# Designing a Minibinder for a Putative Actinomycete Transcriptional Regulator

An arginine on a loop is the most distinctive residue of this site on the target, a putative transcriptional regulator from Actinomycetes. Beside it lie strands bearing further arginines and a helical surface rich in threonine.

Target sequence: MVSAVIGLGELEAAVMEVLWGADSALRVRDVMDRLTPPRPLAYTTVMTVLDNLHSKHMVTRERNGRAYRYRASRSREEQAVELLREVLRSSGNAEQVMLHFASSASDEESKILRRAARRTSKHK

Starting binder, 90 residues: PVLLRYTKEGKLHVEYDGSSKVFDIPRTPTAAIKIANAAKQFLSARGIKLADDAANDIMFAGEELLKEPGEKTFEVELNGRPETLVLTVQ

The binder's first helix lies against target Thr44, Met47, Thr48 and Asp51. Its second helix reaches from target Arg29 and Tyr43, past the loop residue Arg66, to Arg61, Arg63 and Tyr68 on the strands. All structures and outcomes described here are computed predictions, unverified by experiment. Each variant is made from the best design so far, called the reference, and compared with it.

## The second helix and the arginine loop

The Asp57Trp change is predicted to hurt binding. In the reference, binder Asp57 forms a salt bridge with target Arg66. Tryptophan removes the negative charge and adds bulk, either of which could be responsible, but the variant cannot be placed reliably on the target. Asp57 stays.

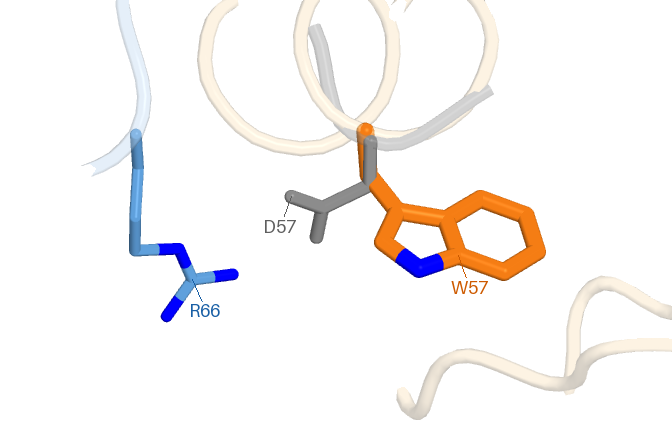
Asp57Trp beside target Arg66, with the old side chain in gray, the new one in orange and the target in blue. Each close-up shows one of several predicted models, with close polar atoms joined by dashes; the discussion ignores those that don't recur across predictions.

With Asn56Asp, the binder is expected to bind less tightly. Binder Asn56 rests against target Tyr43 and Arg66, hydrogen bonding to the tyrosine and to the arginine's backbone. Aspartate has nearly the same shape but lacks the amide's ability to donate hydrogen bonds. That is the likely cost, although the new geometry is uncertain.

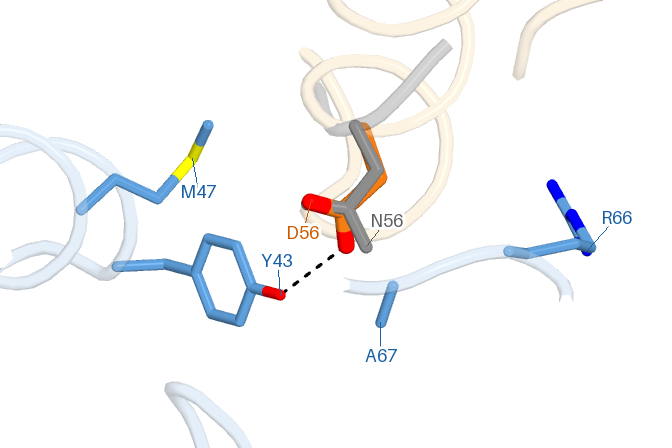
Asn56Asp among target Tyr43, Met47, Arg66 and Ala67.

With Asp53Pro in place, predicted binding falls sharply. Binder Asp53 lies against target Arg66 and pairs with its charge. Proline cannot form that salt bridge and, lacking a backbone amide hydrogen, may also disturb the second helix. No dependable complex emerges to show what happens.

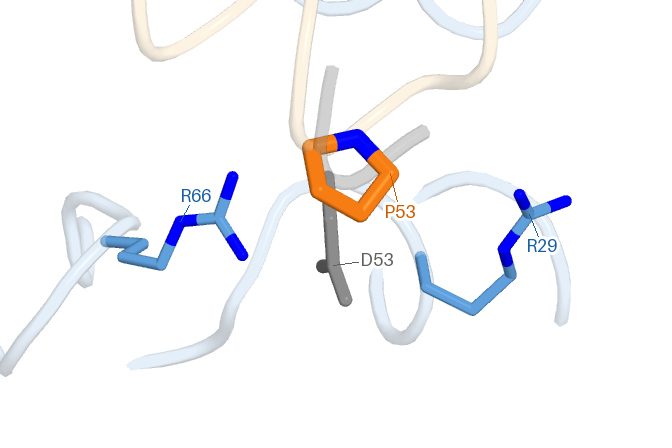
Asp53Pro near target Arg29 and Arg66.

## The second helix along the strands and loop

With Met59Leu applied, binding is expected to be maintained. Leucine covers target Met47 and Tyr68 as methionine does, suggesting that either hydrophobic side chain suits this patch. Elsewhere, binder Asn37 loses its close fit against target Thr44, as does binder Ala55 against target Tyr43, without evident cost. The reference keeps methionine.

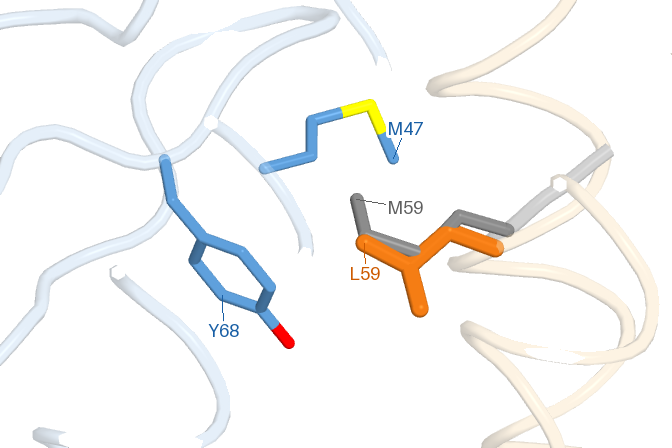
Met59Leu with target Met47 and Tyr68.

Introduced into the reference, Phe60Tyr produces a large loss in predicted binding. Binder Phe60 nestles among target Arg63, Arg66, Ala67 and Tyr68, where loop and strands meet. Tyrosine adds only a hydroxyl, which may find neither room nor a hydrogen bond partner there. This remains an inference, since the variant's position is unresolved.

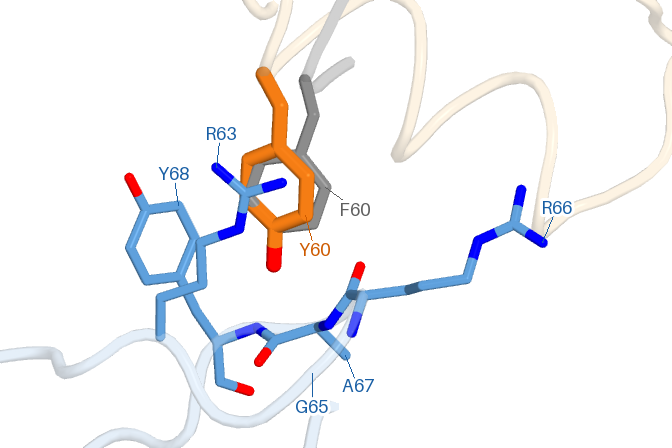
Phe60Tyr with target Arg63, Gly65, Arg66, Ala67 and Tyr68.

When Asp53Glu is tried, modelled binding holds steady. Glutamate still lies against target Arg66, but a hydrogen bond involving the backbone replaces the salt bridge. That particular bridge therefore seems replaceable, and the proline result probably reflects more than its loss. Asp53 is retained.

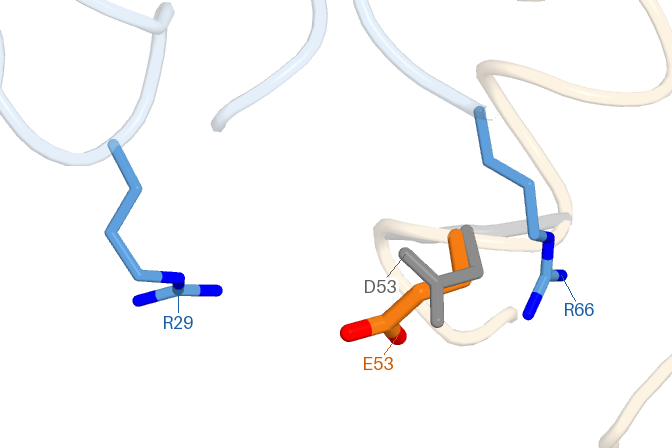
Asp53Glu near target Arg29 and Arg66.

The Glu63Phe change is predicted to hurt binding badly. Binder Glu63 forms a salt bridge with target Arg61 and both touches and hydrogen bonds to target Tyr68. A phenyl ring can supply neither polar interaction, which plausibly explains why the variant finds no well-defined fit.

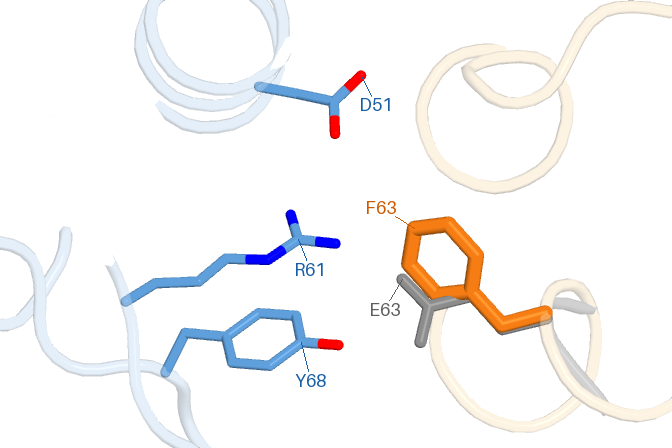
Glu63Phe laid onto the reference's pose, with target Asp51, Arg61 and Tyr68.

## The threonine surface and the loop pocket

With Asn37Lys, the binder is expected to bind more tightly. Asn37, on the binder's first helix, touches target Thr44 and hydrogen bonds to it. Lysine keeps the contact but loses the hydrogen bond, so the contacts do not explain the gain. This variant becomes the reference.

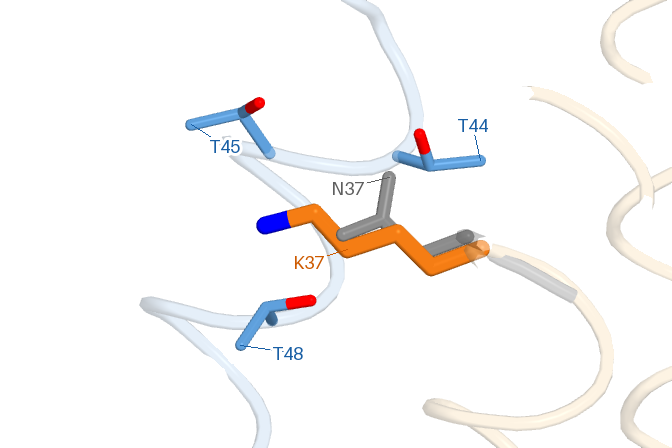
Asn37Lys facing target Thr44, Thr45 and Thr48.

With Phe60Trp in place, computed binding falls steeply. The phenylalanine's seat between target Arg63, Arg66, Ala67 and Tyr68 gives way to an uncertain arrangement. Together with the tyrosine result, this suggests a pocket with little room for a larger rigid ring.

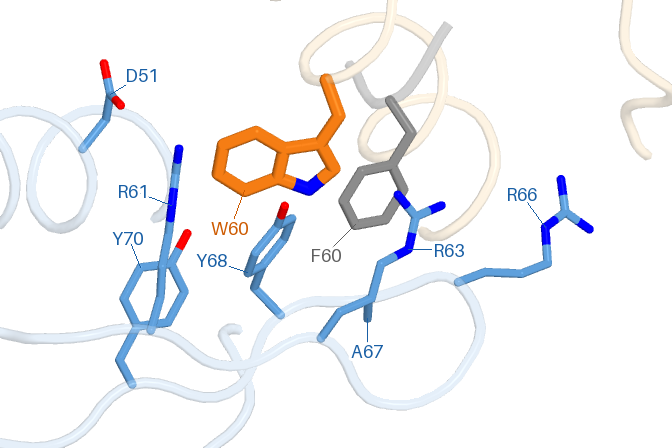
Phe60Trp with surrounding target residues, including Arg61, Arg63, Arg66 and Tyr68.

With Phe60Val applied, predicted binding is greatly reduced, and again the binder has no trustworthy placement. Valine is probably too short to span the pocket that phenylalanine fills, and its branched beta carbon is generally unfavorable in a helix. Hydrophobic character alone appears insufficient, and Phe60 stays.

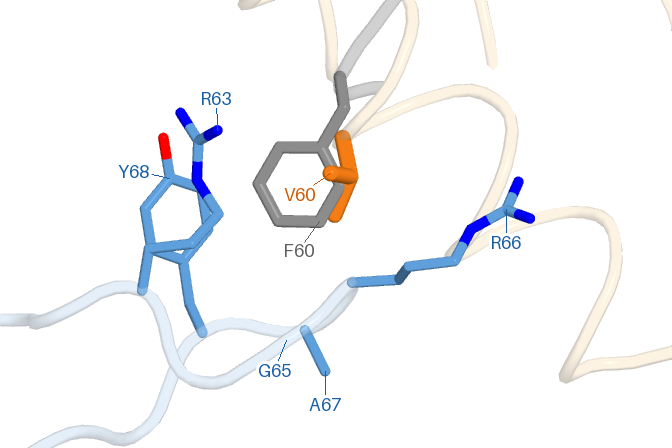
Phe60Val with target Arg63, Gly65, Arg66, Ala67 and Tyr68.

Introduced into the reference, Lys40Asp produces a gain in predicted binding. Lys40, on the binder's first helix, simply leans on target Thr44, whereas aspartate keeps that contact and adds a hydrogen bond. A short carboxylate is a good acceptor for a threonine hydroxyl, and its charge may also suit this arginine-rich site. The reference now carries Asn37Lys/Lys40Asp.

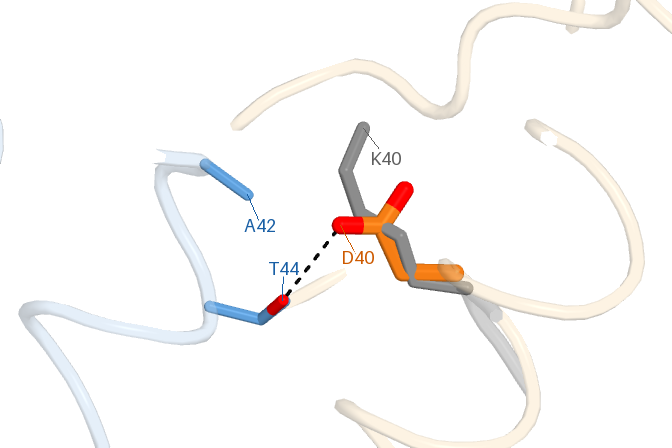
Lys40Asp beside target Ala42 and Thr44.

When Phe60Val is tried on this new reference, modelled binding drops. This time the contacts can be read: valine reaches only target Arg63, giving up Arg66, Ala67 and Tyr68. Binder Asn56 also loses its contact with target Arg66 and its hydrogen bond to that backbone. A new salt bridge from binder Glu64 to target Arg63 does not compensate. Underfilling the pocket thus seems to loosen neighboring interactions too.

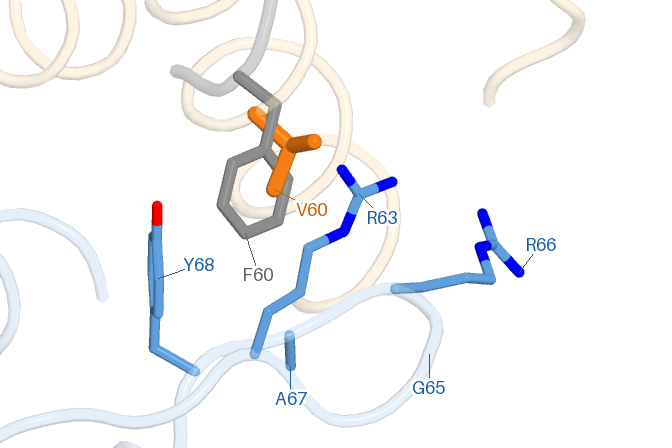
Phe60Val in the Asn37Lys/Lys40Asp binder, with target Arg63, Gly65, Arg66, Ala67 and Tyr68.

## Along the first helix

The Ile33Ser change is predicted to help binding. Serine keeps the isoleucine's contacts with target Met47, Thr48 and Asp51 and adds a hydrogen bond to Asp51. Nearby, binder Lys34 gains a hydrogen bond to target Asn52, binder Lys37 reaches target Thr45, and binder Thr30 regains its starting contact with target Asp51. The smaller, polar side chain may let the helix settle more closely. The change is carried forward.

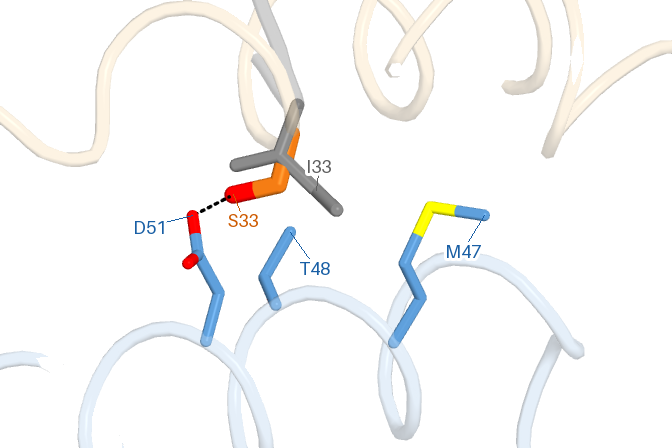
Ile33Ser against target Met47, Thr48 and Asp51.

With Lys37Glu, the binder is expected to bind about as tightly. Binder Lys37 now lies across target Thr44, Thr45 and Thr48, while glutamate touches Thr44 and Thr48 and hydrogen bonds to Thr45. Since opposite charges fare alike, and the shorter asparagine fared worse than lysine earlier, reach may matter more than charge. Lysine stays.

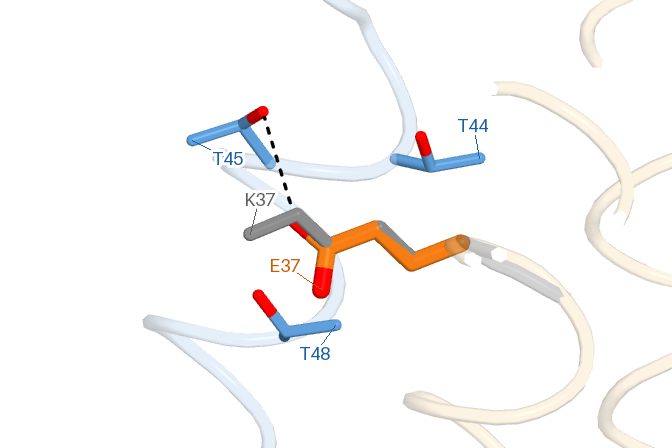
Lys37Glu facing target Thr44, Thr45 and Thr48.

## The two ends of the second helix

With Glu63Leu in place, predicted binding falls sharply, and no reliable bound arrangement remains. In the reference, binder Glu63 sits close to the like-charged target Asp51, a possible repulsion that leucine would relieve. Leucine, however, cannot make the salt bridge to target Arg61 or the hydrogen bond to Tyr68. As with phenylalanine, losing these polar links appears to dominate.

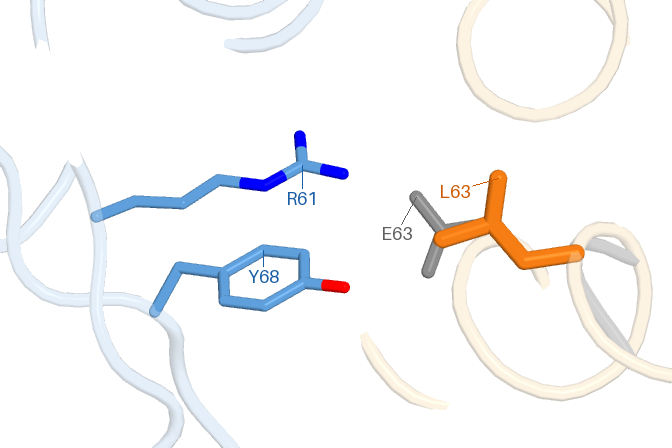
Glu63Leu laid onto the reference's pose, with target Arg61 and Tyr68.

With Phe60Met applied, computed binding is maintained. Methionine reaches target Arg63, Arg66, Ala67 and Tyr68 just as phenylalanine does, and binder Glu64 gains a salt bridge with target Arg63. An aromatic ring is apparently unnecessary when a flexible side chain of similar size fills the space. The reference keeps Phe60.

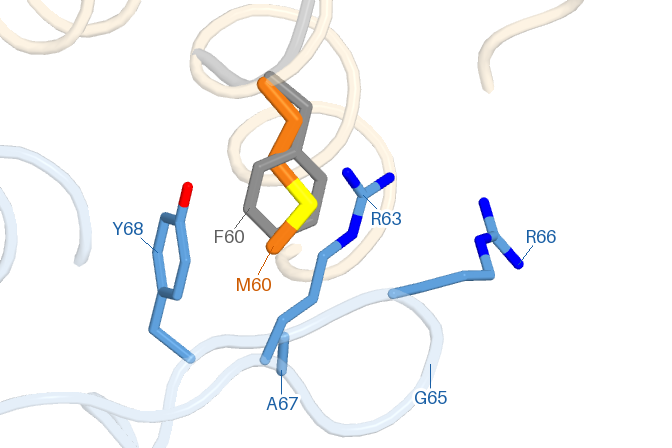
Phe60Met with target Arg63, Gly65, Arg66, Ala67 and Tyr68.

Introduced into the reference, Ala54Tyr produces no net change in predicted binding. Alanine only grazes target Arg66, and the much larger tyrosine does no more. The position seems to lie at the margin of the interface, and alanine is retained.

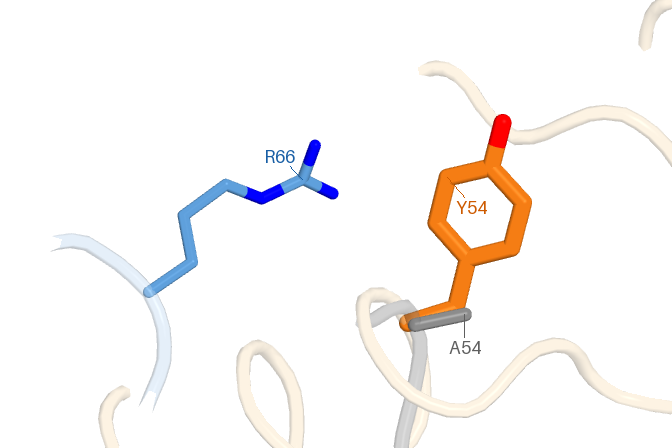
Ala54Tyr near target Arg66.

When Asp52Tyr is tried, modelled binding holds steady. Binder Asp52 forms a salt bridge with target Arg29 and touches target Tyr43. Tyrosine gives up the bridge but lies against both residues, possibly an even exchange. The reference is unchanged.

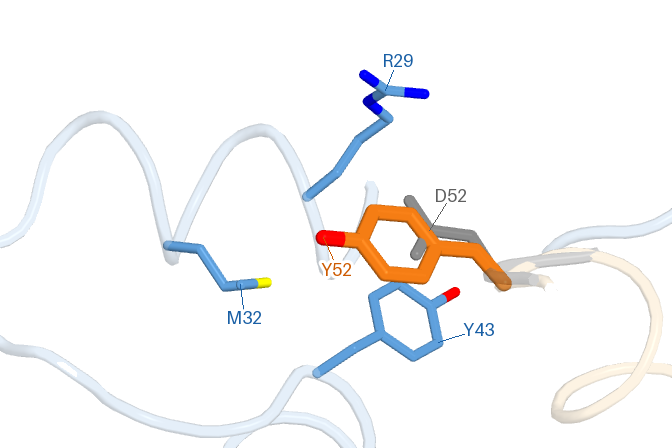
Asp52Tyr with target Arg29, Met32 and Tyr43.

The Asp52Asn change is predicted to be neutral for binding. Asparagine keeps the contact with target Tyr43 and loses the bridge to Arg29 with nothing in its place. The bridge therefore seems to contribute little, so the tyrosine may have had little to make up for. Asp52 stays.

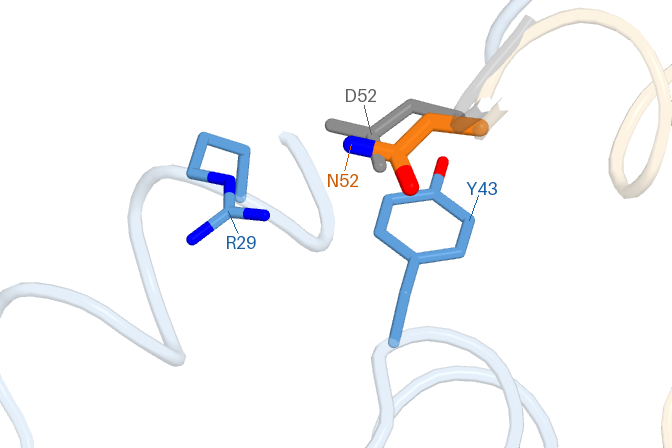
Asp52Asn with target Arg29 and Tyr43.

## The whole interface

The best design carries Ile33Ser/Asn37Lys/Lys40Asp, all on the first helix. It is predicted to bind far better than the start, and its interface is modelled with confidence.

Final sequence: PVLLRYTKEGKLHVEYDGSSKVFDIPRTPTAASKIAKAADQFLSARGIKLADDAANDIMFAGEELLKEPGEKTFEVELNGRPETLVLTVQ

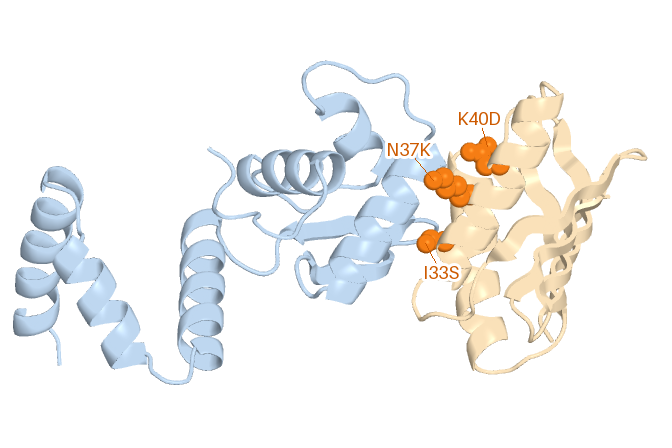
The final complex, with the target in pale blue, the binder in pale orange and the side chains of Ile33Ser/Asn37Lys/Lys40Asp as orange spheres.

On the binder's second helix, the predictions favor phenylalanine or methionine at position 60 to fill the pocket between the target's loop and strands, and methionine or leucine at 59 to cover target Met47 and Tyr68. Polar partners flank this core: asparagine at 56 for target Tyr43 and the Arg66 backbone, aspartate at 57 for the Arg66 charge, and glutamate at 63 for target Arg61 and Tyr68. Binder position 53 accepts either acidic residue, while 52 and 54 tolerate the changes tried.

On the first helix, the predictions favor a small hydrogen bond donor at 33 for target Asp51, a long side chain of either charge at 37 across the threonines, and a short acceptor at 40 for target Thr44. They disfavor larger rings or valine at binder position 60, hydrophobic replacements at 63, proline at 53, aspartate at 56 and tryptophan at 57.